# A minibinder against a PemK/MazF family toxin

The target was a type II toxin-antitoxin system PemK/MazF family toxin from the Bacteroidota/Chlorobiota group.

Target sequence: MVKRGEIYYDLRYEYPTLGNVDDKLIIILNKIYLPTQDIIAVPVATAKTSRKYNHGCNQRVGIFYLEANKDFFTNNTCVQLFVLNSGKTITEEKFQEKLNSKTMISKGILKSETIIKLVKCITDLKDDIPEFLHPFLF

Starting binder: MRRYRRRLRELVRDFGLANAIDASVEPAGPGRLRVIITLKPSFRDSDEDALTLLIQAFAAYVAAMRRQ

Predicted structure:
Amino acid sequence: MVKRGEIYYDLRYEYPTLGNVDDKLIIILNKIYLPTQDIIAVPVATAKTSRKYNHGCNQRVGIFYLEANKDFFTNNTCVQLFVLNSGKTITEEKFQEKLNSKTMISKGILKSETIIKLVKCITDLKDDIPEFLHPFLF
Amino acid sequence: MRRYRRRLRELVRDFGLANAIDASVEPAGPGRLRVIITLKPSFRDSDEDALTLLIQAFAAYVAAMRRQ
Repeated sequence: MVKRGEIYYDLRYEYPTLGNVDDKLIIILNKIYLPTQDIIAVPVATAKTSRKYNHGCNQRVGIFYLEANKDFFTNNTCVQLFVLNSGKTITEEKFQEKLNSKTMISKGILKSETIIKLVKCITDLKDDIPEFLHPFLF
Repeated sequence: MRRYRRRLRELVRDFGLANAIDASVEPAGPGRLRVIITLKPSFRDSDEDALTLLIQAFAAYVAAMRRQ
């Protein structure tokens, strides 16, 4: 059973729309995970260079920015909340298939204080998120 | 098309890429869009991460607009 703020390494993460595939850390966002529900997750990316983002919520670009070493991540990190706008989910069957084949690996969980700020950021983006996701996120 | 062009300009600005790229979007047939990104001479390796995020953010915006 997954929890909000859990971090997984997805060896073959597929972006919505363009369909490009890459290995990505993802963060689980479901408020309450039921076995029959799709998993809602977003990928992260390392910010390799100078900061162009405010620490925390960057609503205009749909990024939640974590400074290095403030939580799980040792590098400056962009949580790509804009992916939620597409309505992308992972089915329970697919998630379990990836776990069983070890193409998805549990890595950790965000601190409670980070999860609180992340949820506030998602709430601020609510109008951009498809309504069918709202019962599972809010 | 006005909303797509407006959003693309906003993303270029808000990702801090206004001095590094030129970006445009145009119709490319039924249900298709073409995004054209031209790298300015001032574009640096340090801009690559932001450009990648911009492309994914714009793609997510397009997906959202098509649901409406």

All structures and binding outcomes here were predicted by computation, and none was measured.

## The end of helix 2 and a binder loop

The first step combined T52M and A64R in the binder's helix 2. Thr52 had no steady partner, while Ala64 rested on target Asn85. Swapped into the starting design, the pair boosted predicted binding and became the current lead. Met52 also lacked a partner, but Arg64 formed a salt bridge with target Asp128. This charge pairing may have helped, although neither replacement was tested alone.

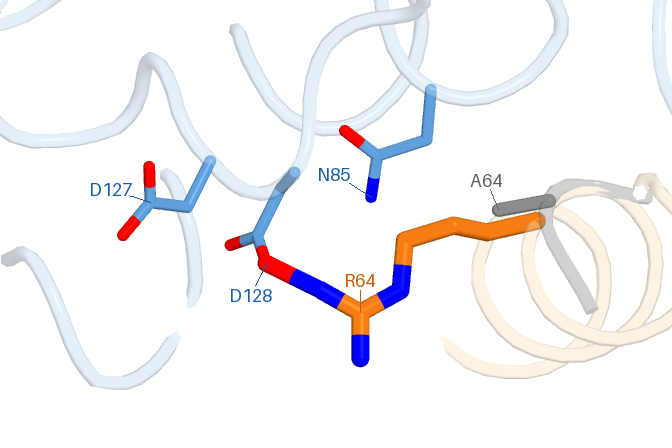
A64R near target Asn85, Asp127 and Asp128, with the old side chain gray, the new one orange and target residues blue. Dashes in these pictures mark polar contacts in a single prediction; the description keeps to bonds found in a majority of the models.

N19A and K40R replaced two loop residues without steady target contacts. The pair seemed inconsequential for predicted binding and was not kept. Neither new side chain engaged the target, which probably explains the indifference.

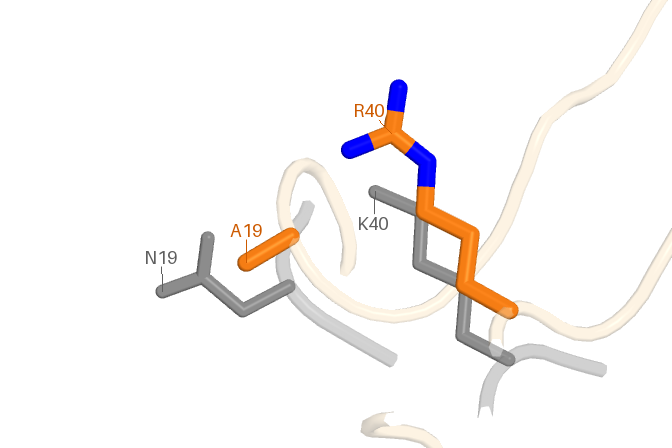
N19A and K40R, with no target residue close enough to draw.

## Across the two helices

The next step joined D14Y, F15W and Q56Y. In helix 1, Asp14 formed a salt bridge with target Arg60, and Phe15 lay against target Tyr53, Val61 and Ile63. In helix 2, Gln56 touched the target's Tyr15 and Phe82 and hydrogen-bonded to its Thr17 and Asn20. The trio was predicted to weaken binding greatly and was dropped. No reliable bound arrangement emerged; three larger aromatic side chains may have crowded the interface.

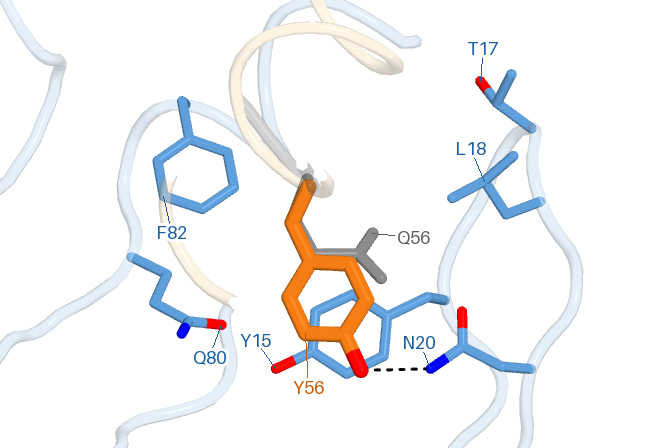
Q56Y among target Tyr15, Thr17, Asn20 and Phe82.

A60L and R64Y altered Ala60, which sat on target Phe82, and Arg64, the partner of target Asp128. In the model, they severely impaired binding and were discarded. Leu60 reached target Pro16, Val83 and Ser86 as well as Phe82, but Tyr64 only grazed the target, and binder Ala59 and Arg67 each lost a contact. The bulkier pair perhaps unseated this end of the helix.

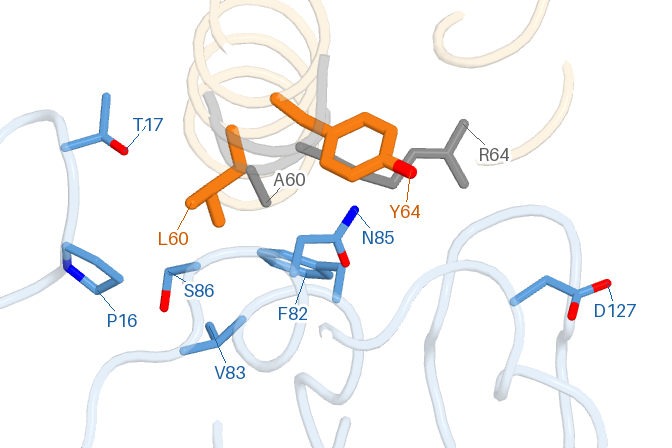
A60L and R64Y beside target Pro16, Phe82, Val83, Asn85 and Asp127.

F15K alone replaced the ring lying against target Tyr53, Val61 and Ile63. It appeared highly unfavorable to predicted binding and was rejected. The complex could not be modelled with confidence, plausibly because a flexible, charged lysine cannot substitute for a ring on this hydrophobic patch.

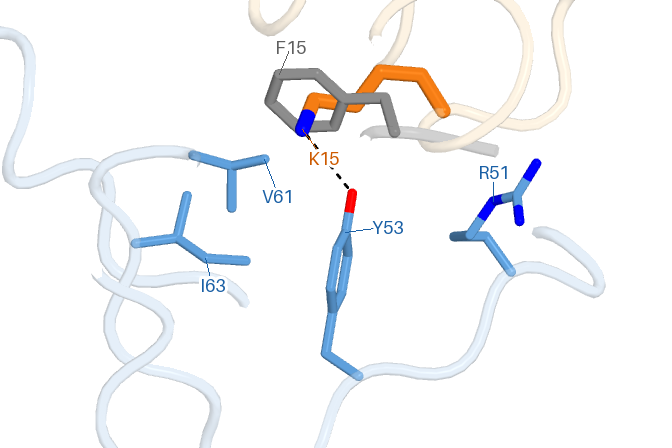
F15K near target Tyr53, Val61 and Ile63.

D14G, A50D and Q56H came next. Asp14 paired with target Arg60, Ala50 in helix 2 barely reached target Tyr53, and Gln56 contacted target Tyr15, Thr17, Asn20 and Phe82. The set was predicted to strengthen binding, and all three entered the current lead. Asp50 gained a salt bridge to target Lys52 and a hydrogen bond to target Tyr53. Gly14 gave up its salt bridge, and His56 retained the packing on Tyr15 and Phe82 without glutamine's hydrogen bonds. Binder Leu11 also settled onto target Val61. Asp50's new bonds offer a plausible explanation, but its contribution was not isolated.

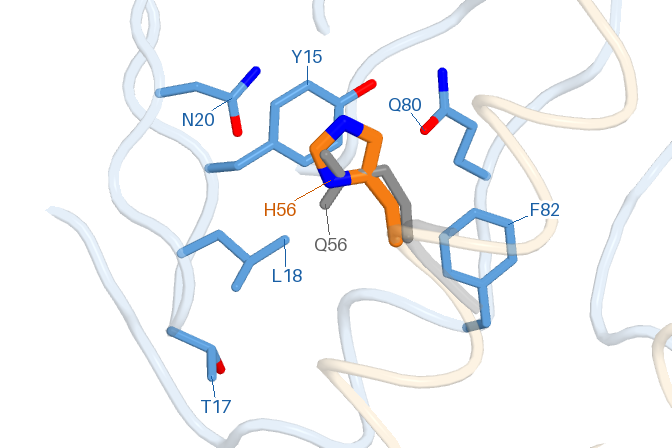
Q56H among target Tyr15, Thr17, Asn20 and Phe82.

## Around target Phe82 and Tyr53

L53A, I55L and A57Q all fell in helix 2. Leu53 nestled against target Cys78, Gln80 and Phe82, Ile55 skimmed target Leu18, and Ala57 touched Phe82. Placed in the current lead, they sharply impaired predicted binding and were set aside. Ala53 hardly reached the target, while Leu55 and Gln57 kept their predecessors' partners. Shortening the leucine probably left a gap, though the larger Gln57 may also have interfered.

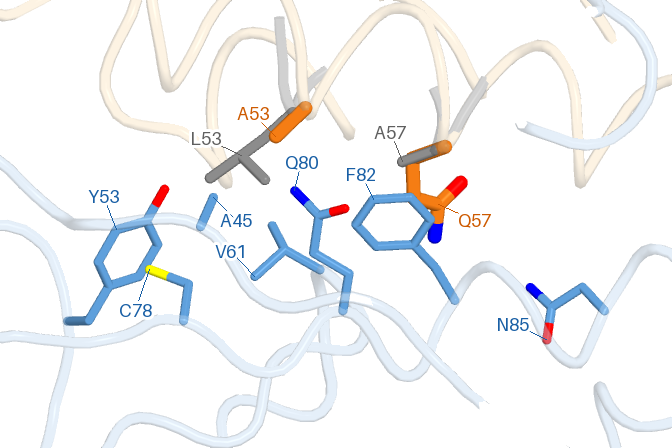
L53A and A57Q near target Cys78, Gln80 and Phe82.

G16M and A60T changed a loop glycine that brushed target Lys52 and the alanine on target Phe82. The pair looked strongly unfavorable to computed binding and was not retained. No dependable complex was available to explain why. Glycine permits backbone turns that methionine resists, so a strained binder loop is one possibility.

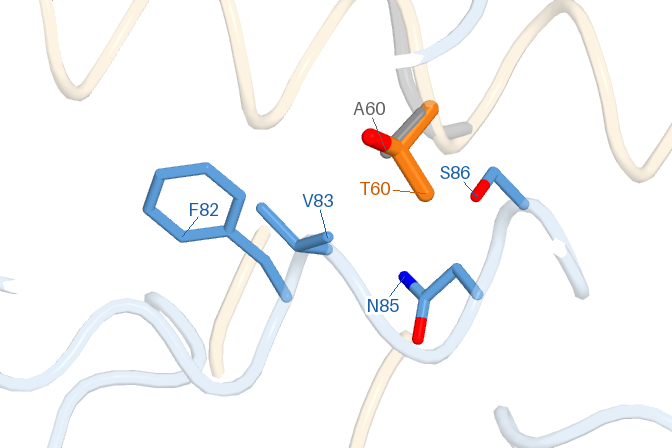
A60T, laid onto the earlier design's pose, near target Phe82, Val83, Asn85 and Ser86.

The following step combined F15A, D49E and R64Q. Phe15 covered the target's Tyr53 patch, Asp49 leaned on target Lys48, and Arg64 contacted target Asn85, Asp127, Asp128 and Pro130. The combination was predicted to weaken binding greatly and was dropped. Glu49 still touched Lys48, and Gln64 hydrogen-bonded to Asn85 and Asp128, but Ala15 scarcely met its patch. Loss of the ring seemed the likeliest cause, in keeping with F15K.

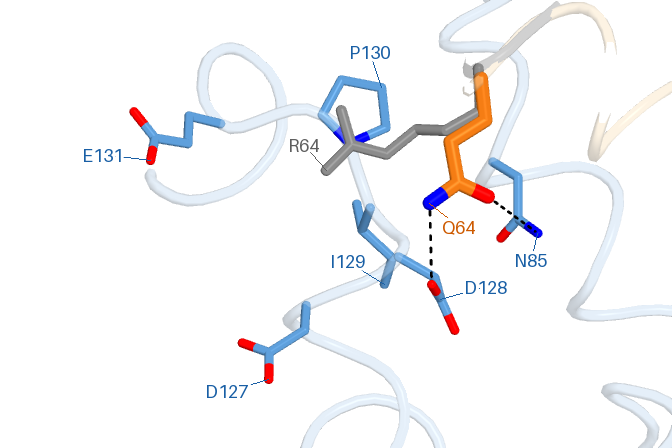
R64Q near target Asn85, Asp127, Asp128 and Pro130.

F15M, D50R and A60R replaced the same ring, the aspartate bonded to target Lys52 and Tyr53, and the alanine on target Phe82. Together they badly impaired modelled binding, so the current lead stood. No credible docking was obtained. Arg50 would put a positive charge beside Lys52, although losing the ring or placing arginine against Phe82 could also have been responsible.

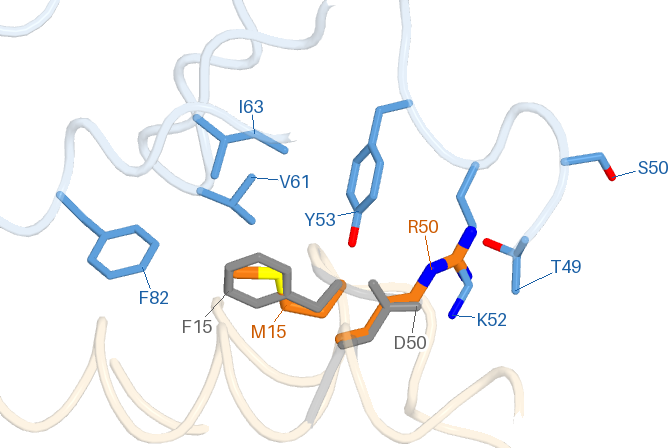
F15M and D50R, laid onto the earlier design's pose, near target Lys52, Tyr53, Val61 and Ile63.

L53M alone exchanged the leucine against target Cys78, Gln80 and Phe82. It seemed to matter little for predicted binding and was not adopted. Methionine kept those partners, suggesting that a similarly sized hydrophobic side chain could fill the same space.

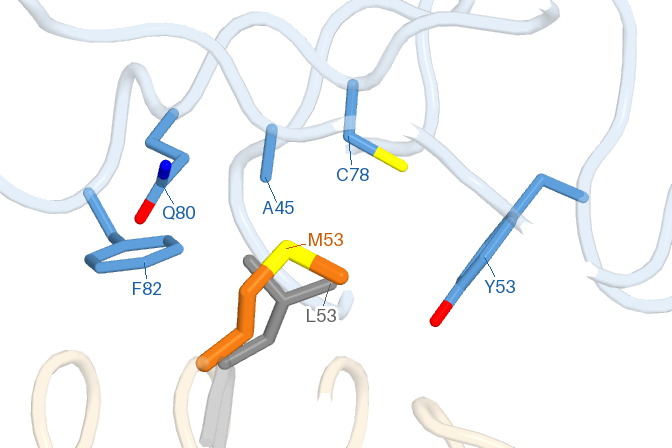
L53M against target Cys78, Gln80 and Phe82.

## Along the target's Tyr15–Leu18 segment

G14V and H56E changed Gly14, which lightly touched target Tyr53, Arg60 and Val61, and His56, which rested on target Tyr15 and Phe82. They were predicted to weaken binding severely and were discarded. The binder's placement became uncertain. A carboxylate may have suited those aromatic neighbors poorly, or branched valine may have disturbed helix 1.

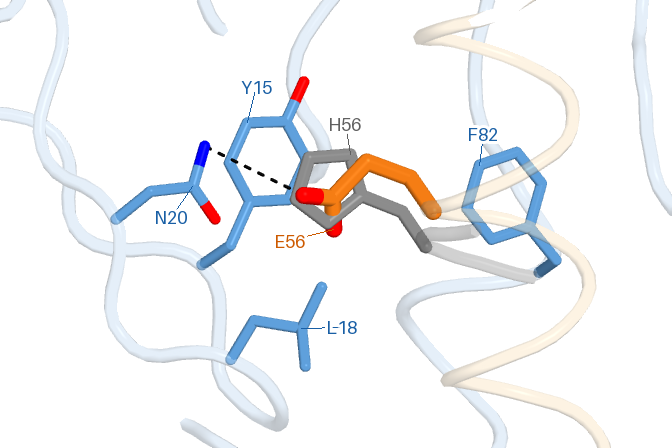
H56E among target Tyr15, Leu18, Asn20 and Phe82.

D47L and A63Q, both in helix 2, replaced an aspartate paired with target Lys52 and an alanine on target Ser86. Swapped into the current lead, they left predicted binding about the same and were not kept. Leu47 lost the salt bridge, while Gln63 hydrogen-bonded to Ser86 and the backbone of target Pro16 and Thr17. Loss and gain may have cancelled, or both may have been minor.

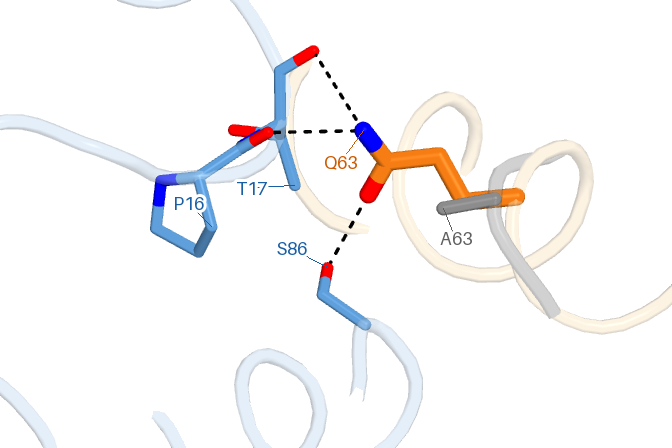
A63Q near target Pro16, Thr17 and Ser86.

I21A, A60S and R64A followed. Ile21, in a strand, had no steady partner, Ala60 touched target Phe82, and Arg64 reached toward target Asp128 and Pro130. The set appeared inconsequential for computed binding and was passed over. Ala21 made no lasting contact, Ser60 stayed on Phe82, and Ala64 touched only target Asn85. Arginine's extra contacts thus seemed dispensable in this setting, which cautions against crediting it with the first gain.

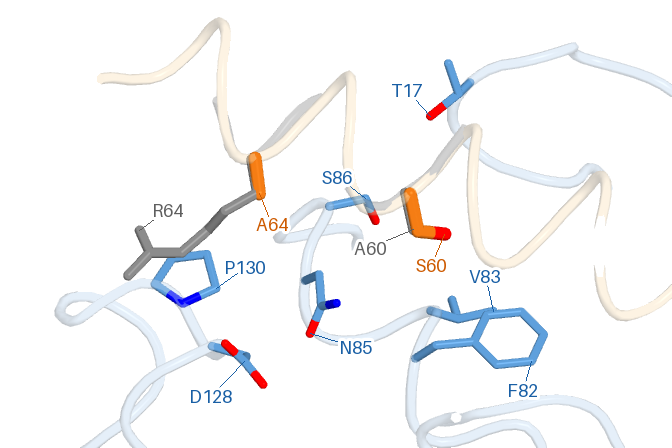
R64A and A60S near target Phe82, Asn85, Asp128 and Pro130.

A60I alone enlarged the alanine on target Phe82. It was predicted to strengthen binding and joined the current lead. Ile60 contacted target Pro16, Phe82, Val83, Asn85 and Ser86, apparently filling a hollow that alanine had left open. Leucine had reached much the same residues, so the earlier setback may have reflected its different shape or the accompanying R64Y.

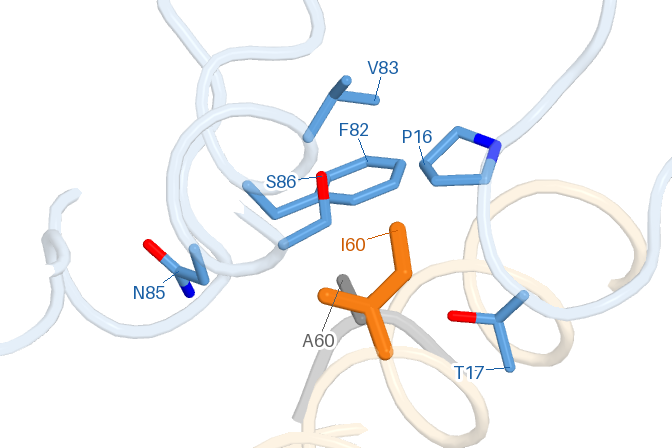
A60I among target Pro16, Phe82, Val83, Asn85 and Ser86.

L53K and I60Y altered the leucine on target Cys78, Gln80 and Phe82 and the isoleucine in that hollow. In the model, they greatly impaired binding and were rejected. Lys53 lost Gln80. Tyr60 kept isoleucine's partners and hydrogen-bonded to the Pro16 backbone, but binder His56 left target Asn20 and Phe82. A partly buried charge, an oversized ring or both could explain the decline.

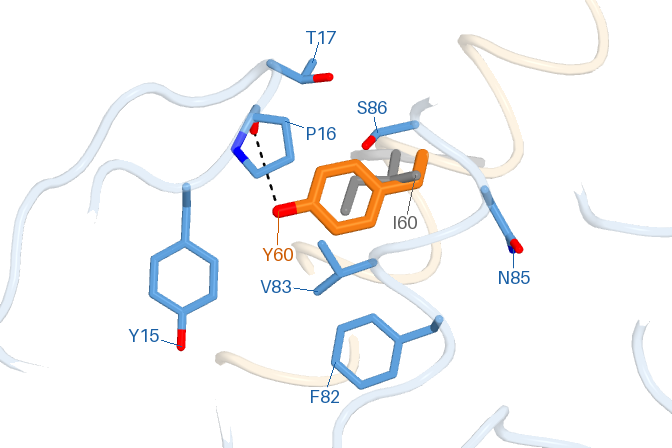
I60Y near target Pro16, Thr17, Phe82 and Ser86.

## Helix 1 beside target Arg60

E10V replaced a glutamate that only grazed target Arg60. It seemed neutral for predicted binding and was not carried forward. Val10 barely reached target Arg60 and Val61, suggesting that this position was peripheral.

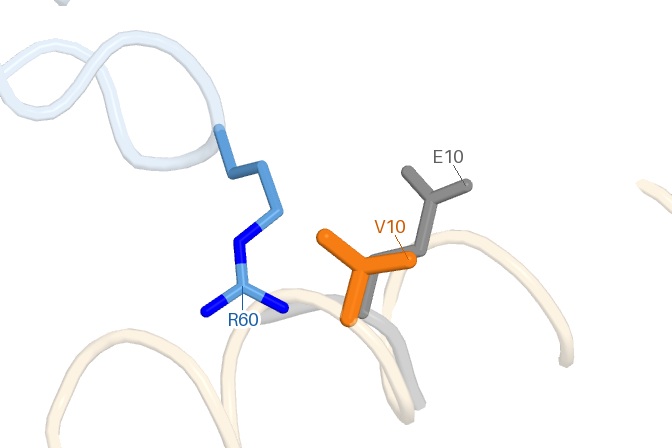
E10V beside target Arg60.

## What the target wants

The best design carried D14G, A50D, T52M, Q56H, A60I and A64R. Its interface was modelled confidently, and it was predicted to bind far better than the starting binder.

Final binder: MRRYRRRLRELVRGFGLANAIDASVEPAGPGRLRVIITLKPSFRDSDEDDLMLLIHAFAIYVARMRRQ

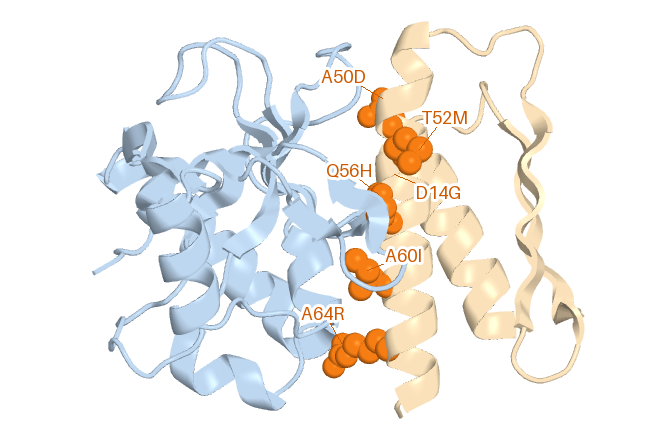
The final complex, with the target pale blue, the binder pale orange and side chains that differ from the start as orange spheres.

The predictions favored a hydrophobic core on the binder: Phe15 against target Tyr53, Val61 and Ile63, leucine or methionine at 53 against target Cys78, Gln80 and Phe82, and Ile60 beside Phe82 and Val83. Ile60 was the only gain traced to a single replacement, and every variant lacking Phe15 fared much worse.

Around this core, the favored design placed His56 against target Tyr15 and Phe82, and aspartates at 47, 49 and 50 facing target Lys48 and Lys52. Arg64 reached target Asp128, but both it and Asp47 could be lost in combinations that changed little.

The predictions argued most directly against lysine at binder position 15. From combined replacements only, they also discouraged alanine or lysine at 53, arginine at 50, glutamate at 56, and tyrosine at 56, 60 or 64.